Fitting a nanobody to a DUF4258 domain-containing protein

The site on this bacterial DUF4258 domain-containing protein posed a mixed chemical problem. Its strands carried nonpolar and aromatic side chains, with acidic and basic groups close by, so a binder had to cover greasy surface without stranding charges away from water. All structures and binding changes here were computed, and none was checked by experiment.

Target: MKLKYTEHLENRLKLRKIDHDLPGKIFEQANEVYYDDETKYYVAIMEVNLYNKKRDVMVAFDYEDDIVKLLTIHPLKEGQKENRVRNGRWRKA

Starting nanobody: QLQLVESGGGLVQAGGSMRLSCAASRNIEDLFMGWHRQAPGKQRELVAKIYGDDAVYADSVKGRFTISRDNTKNTVYLQMNSLKVEDTAVYYCAAIDYAERESYWGQGTQVTVSS

Co-folded model of the target and the binder:
């Protein structure tokens, strides 16, 4: 499967000063992958060192044929992942 | 809070074109946006979704409908070409923010395609 960054993700990485390979690393190495029932996109989550702190970081992605499109990257607030899993918005993929 | 207002619906003949607009009350750059429709007696279905420069379509509208956005106007569009009677429905705009728990919905705009 090919990975492709959207133009939006490319711009976000520059604006937020996030290493260009971090979204791909999270997608490839994350053990936690969910489907977001609100956005209809997938999210991969991994704890990484970002801005000198260990934190959970999510990458939103989708499929188009044999291409995986990485859409955006966000650090999660404390408890945010657990909340969304508990309320059913994020379902284990 | 986020308010969404759809416009552009109406009556159109089969084979015709129509453009829907969804104006948002705040910046949409980081929002997941979509168009849904509900025909009489049917469940609401996703028509198209957009995030950033990524757009995805239901199979029933691929090649005929185009979703787009203008962040400077906080507006999402649905260009509908080659309309069929089966496209008759109320069309709803939806927005979701990863930072918030809520999805937001407009009140809908009627599209009626006559033969």

Numbering is sequential along each chain and follows no antibody scheme. Every change was to the nanobody, and each variant was compared with the parent sequence, meaning the best design up to that point.

The first variant combined G52N in CDR2 with S103T in CDR3. G52 had grazed target H8, and S103 had hydrogen-bonded to target E38. Predicted affinity decreased, and the parent sequence stayed. The complex could not be modelled reliably, leaving the cause unclear.

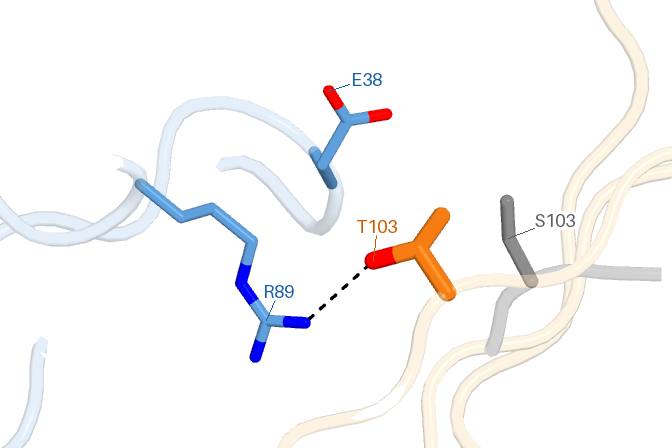
S103T near target E38 and R89, with the old side chain gray, the new one orange and target residues blue. In every panel, a dashed line is a polar contact in that particular model; some don't hold up in repeat predictions, and the text doesn't count them.

Next came D53R and D54F in CDR2. D53 had touched target T6, E7 and H8, while D54 had a hydrogen bond to target Y41 and a salt bridge to target K69. Predicted affinity decreased sharply. No dependable pose emerged, but losing those polar links was a plausible cost.

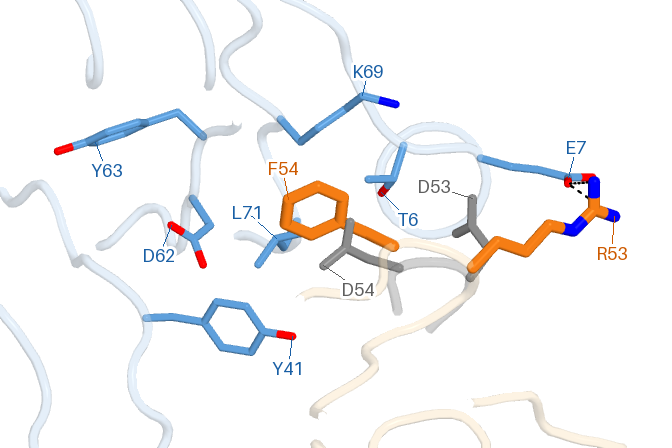
D53R and D54F near target T6, E7, Y41 and K69.

Y51T and Y98D replaced a tyrosine each in CDR2 and CDR3. Y51 had lain against target H8, Y41, L71 and T72, and Y98 against target V43, M58, A60 and W90. The pair lowered predicted affinity. The geometry was uncertain, though small polar residues probably could not cover what the rings had.

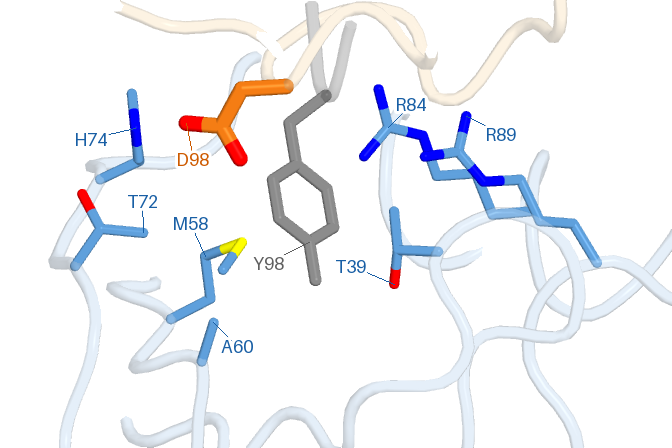
Y98D, laid onto the parent's pose, near target M58, A60 and T72.

Another variant carried E29A in CDR1 with D97T and Y98R. E29 had lightly touched target H8, D97 had brushed target R84 and R89, and Y98 had covered the patch around target M58. A large decrease in predicted affinity followed, with no trustworthy structure. Arginine's charge may have suited that nonpolar patch poorly.

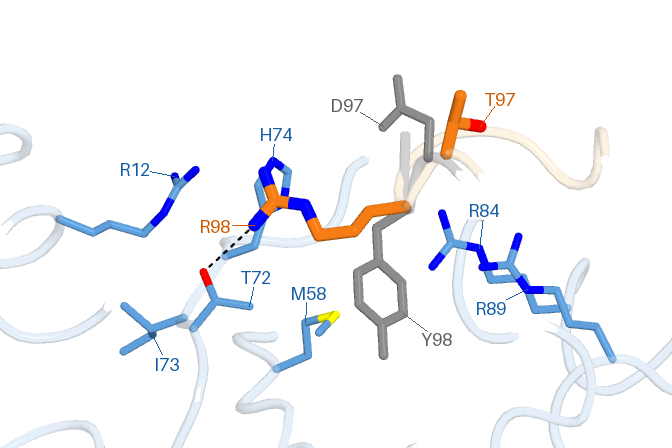
Y98R and D97T near target M58, H74, R84 and R89.

D30R, K49W and Y98V were tried together. D30 in CDR1 had formed a salt bridge with target R12, K49 in CDR2 another with target D62, and Y98 had rested on the target's strands. Predicted affinity fell steeply. Placement was unreliable, and the lost charge pairs and missing ring could all have contributed.

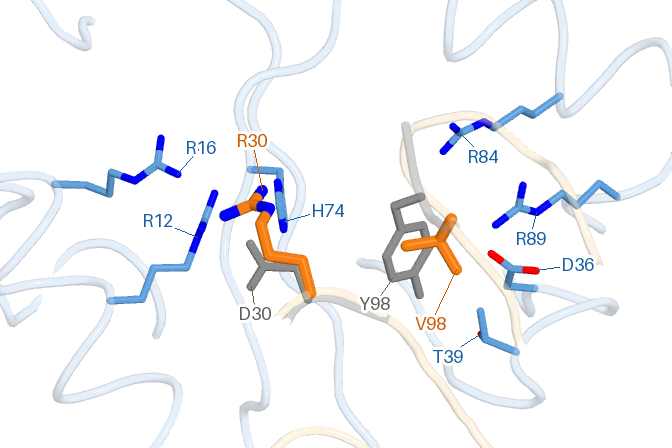
Y98V and D30R, laid onto the parent's pose, near target R12, D36 and H74.

I96V and R101G both lay in CDR3, where I96 had leaned on target E38 and T39 and R101 had scarcely reached target R89. Predicted affinity increased, making this the parent sequence. V96 kept the same partners, and the G101 backbone hydrogen-bonded to target R89. Removing a positive charge beside that arginine, or freeing the backbone, may have helped.

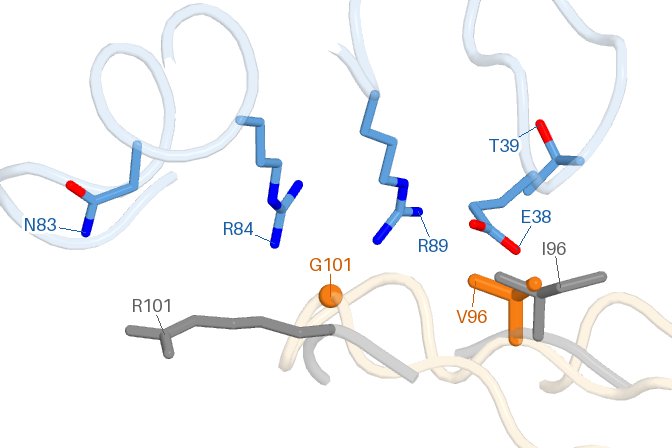
I96V and R101G near target E38, T39 and R89.

Y51S, D54V and A99Q followed. Y51 had hydrogen-bonded to target H8 and T72, D54 had paired with target K69, and the A99 backbone in CDR3 had bonded to target Q80. The result was a large predicted decrease in affinity. Without a credible pose, the lost ring and carboxylate remained only suspects.

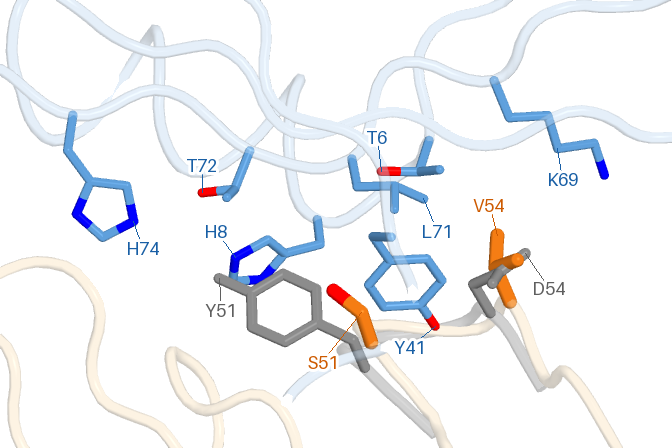
Y51S and D54V near target H8, Y41, K69 and T72.

Y98F was tested alone. The tyrosine had hydrogen-bonded to target D36 and contacted target T39, M58 and W90. Predicted affinity increased greatly, and the change was carried forward. F98 settled against target M58, A60, T72 and H74, and binder A99 also met that histidine. Dropping the hydroxyl apparently let the ring find a better seat in this background.

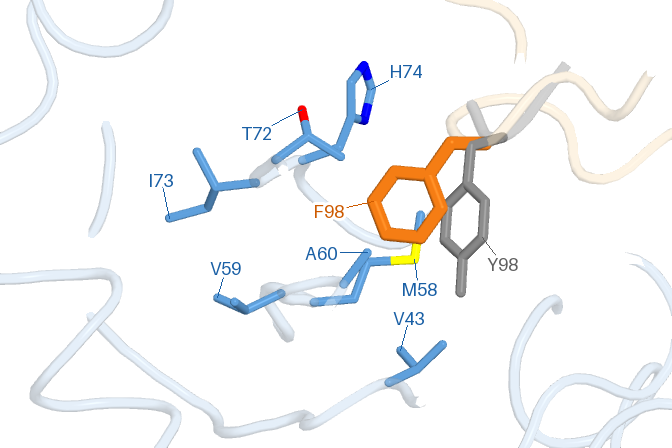
Y98F near target M58, A60, T72 and H74.

Y51T, F98M and G101A altered the ring beside target H8 and L71, the ring on target M58, and the glycine bonded to target R89. Predicted affinity dropped heavily. No pose was convincing, but the result again suggested a need for aromatic surface at binder positions 51 and 98.

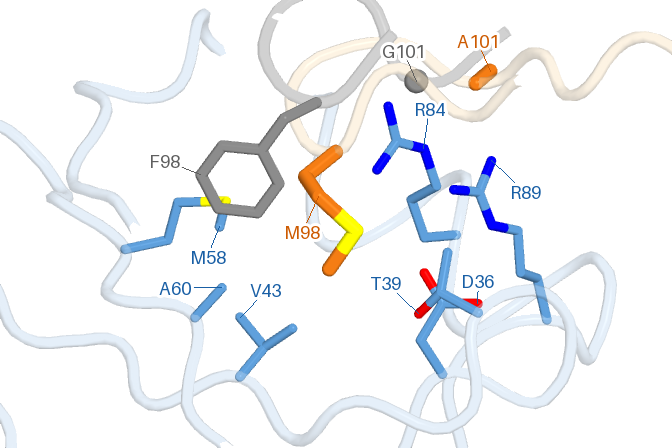
F98M and G101A near target M58, A60 and R89.

F32L in CDR1 came with F98Y and S103D. F32 had contacted target T39, Y41, A60 and T72, F98 had occupied the strand patch, and S103 had bonded to target E38. Predicted affinity increased, and these changes entered the parent sequence. D103 formed salt bridges with target R84 and R89, while binder framework residue R44 paired with target E38. L32 retained target T39 and Y41, and Y98 kept the phenylalanine's seat, so the hydroxyl was evidently tolerable here. The new charge pairs probably outweighed losses such as the D30 bridge to target R12.

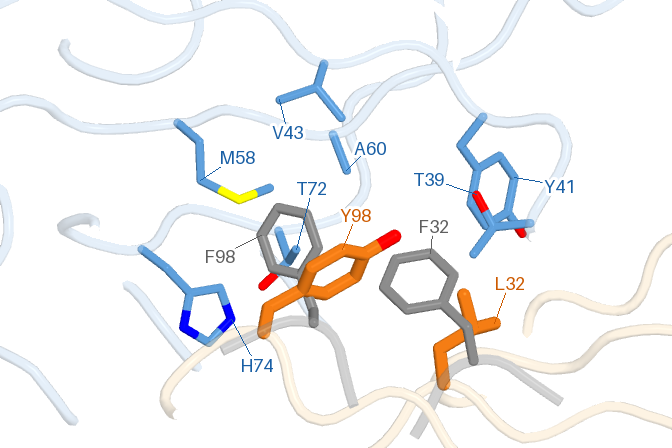
F98Y and F32L near target T39, Y41, M58 and H74.

D53E, V56G and A99S involved lightly engaged positions. D53 had sat near the like charge of target E7, V56 in CDR2 had skimmed target Y41 and K69, and A99 had just reached target H74 and K77. With an increase in predicted affinity, this became the parent sequence. E53 lay against target E7 and bonded to the target H8 backbone, S99 bonded to target H74, and G56 made no lasting contact. Glutamate's reach may have helped despite the remaining repulsion.

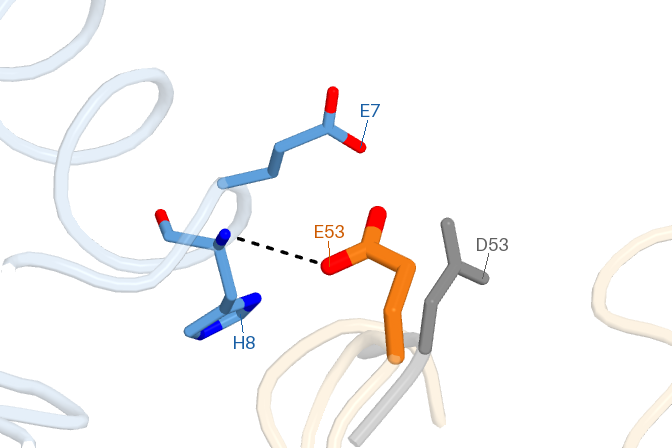
D53E beside target E7 and H8.

Y98F was then paired with D103T. Y98 had covered target M58, A60, T72 and H74, and D103 had bridged target R84 and R89. Predicted affinity decreased. F98 shifted from target H74 toward target T39 and Y41, and T103 bonded to target E38, which lost its pairing with binder R44. Since phenylalanine had been favorable earlier, the broken salt bridges were the likelier cause.

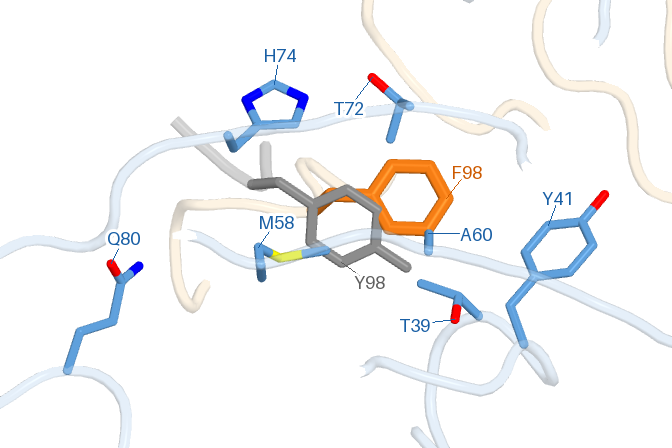
Y98F near target T39, Y41, M58 and H74.

D54Y and S99L replaced the aspartate linked to target Y41 and K69 and the serine bonded to target H74. Predicted affinity was essentially unchanged, so the parent sequence stayed. Y54 spread over target Y41, D62, E64, K69 and L71 and bonded to target D62, while L99 rested on target H74. Added packing may have offset the lost polar links.

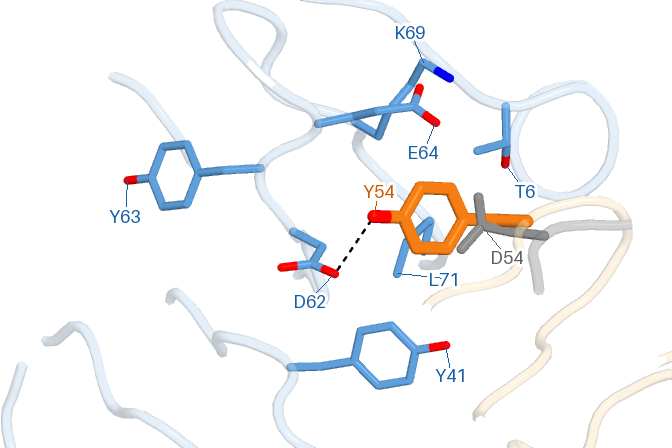
D54Y near target Y41, D62, K69 and L71.

A55I accompanied S99A. A55 in CDR2 had lacked a stable target contact, whereas S99 had bonded to target H74. Predicted affinity increased, and both were kept. I55 still had no steady partner, A99 gave up the hydrogen bond, and binder Y51 regained contact with target L71. These contacts did not clearly explain the gain.

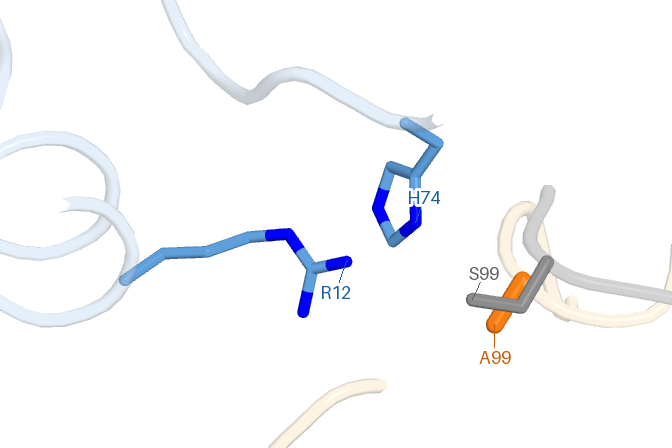
S99A near target R12 and H74.

L32F, A99Q and D103W came next. L32 had touched target T39 and Y41, A99 had grazed target H74, and D103 had paired with target R84 and R89. Predicted affinity decreased greatly. F32 kept the same neighbors, Q99 met target H74, and W103 lay against target E38, T39 and R89. That bulk seemingly could not replace the salt bridges lost by binder D103 and R44.

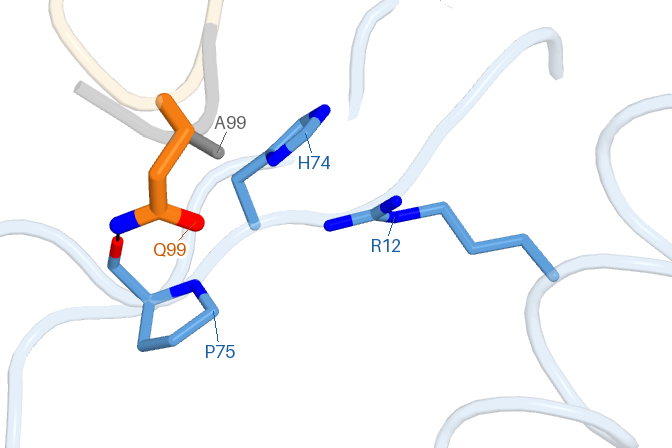
A99Q near target R12, H74 and P75.

Y98F, G101T and D103W changed the ring on target M58, T72 and H74, the glycine near target Q80 and R84, and the aspartate bridging target R84 and R89. The predicted loss of affinity was large. F98 left target H74, the T101 backbone bonded to target R89, and W103 bonded to target E38. The salt bridges of binder D103 and R44 vanished again, probably at a cost.

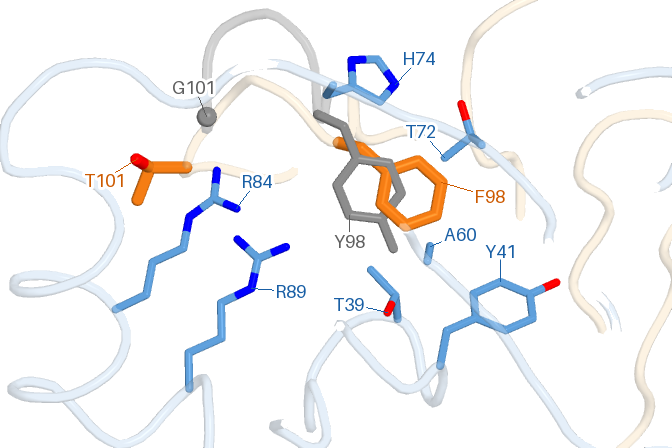
Y98F and G101T near target Y41, T72, R84 and R89.

E53H was combined with A99N and G101D. E53 had bonded to the backbone of target E7 and H8, while A99 and G101 had made only glancing contacts. Predicted affinity decreased, although H53 bonded to target E7, N99 to target H74, and the D101 backbone to target R84. Lost packing of binder L46 on target T39 and binder Y51 on target Y41 may have mattered more.

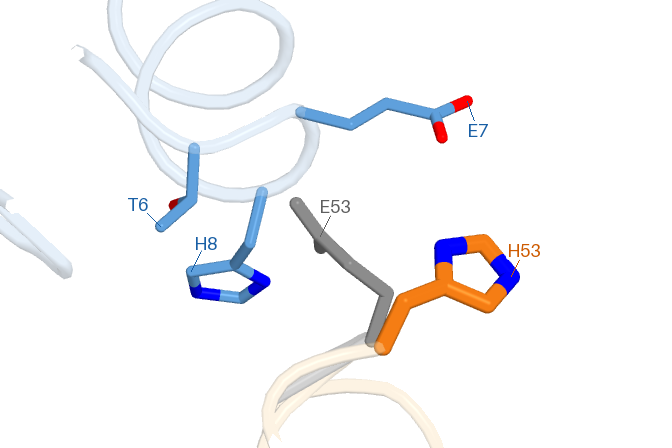
E53H beside target T6, E7 and H8.

E29T, D30L and G101Q replaced the CDR1 acids that had brushed target H8 and the glycine near target Q80 and R84. Predicted affinity went down. T29 had no stable partner, L30 met target H8, and Q101 engaged target Q80, N83 and R84. The added contacts left the decrease unexplained, though the loop may have needed glycine's flexibility.

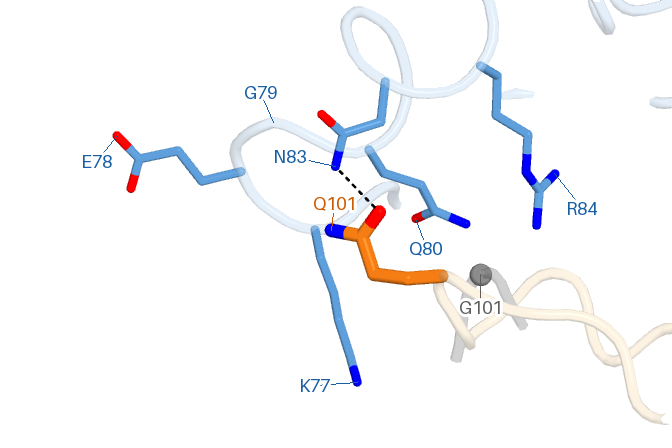
G101Q near target Q80, N83 and R84.

The best design overall was the variant that added A55I and S99A, with predicted affinity far above the start. Its net changes were F32L, D53E, A55I, V56G, I96V, R101G and S103D.

Final nanobody: QLQLVESGGGLVQAGGSMRLSCAASRNIEDLLMGWHRQAPGKQRELVAKIYGEDIGYADSVKGRFTISRDNTKNTVYLQMNSLKVEDTAVYYCAAVDYAEGEDYWGQGTQVTVSS

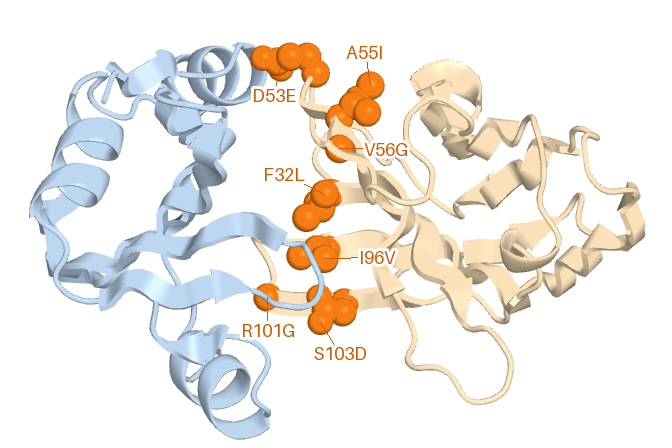
The final complex, with the target pale blue, the binder pale orange and side chains differing from the start as orange spheres.

The predictions favored aromatic rings on the target's strands: binder Y51 against target H8, Y41, L71 and T72, and tyrosine or phenylalanine at binder position 98, seated on target M58, T72 and H74. Binder L32, L46 and K49 covered target T39 to Y41. Around that core they favored matched charges, with binder D54 on target K69, binder R44 on target E38, binder E100 on target K77, and especially binder D103 on target R84 and R89. In the binder, glutamate suited position 53, small residues suited 99 and 101, and tyrosine appeared tolerable at 54.

Most changes came in groups, so these preferences remained inferences. The predictions argued against removing the rings at 51 and 98, trading the charge at 103 for bulk, and assuming that extra hydrogen bonds would improve a design.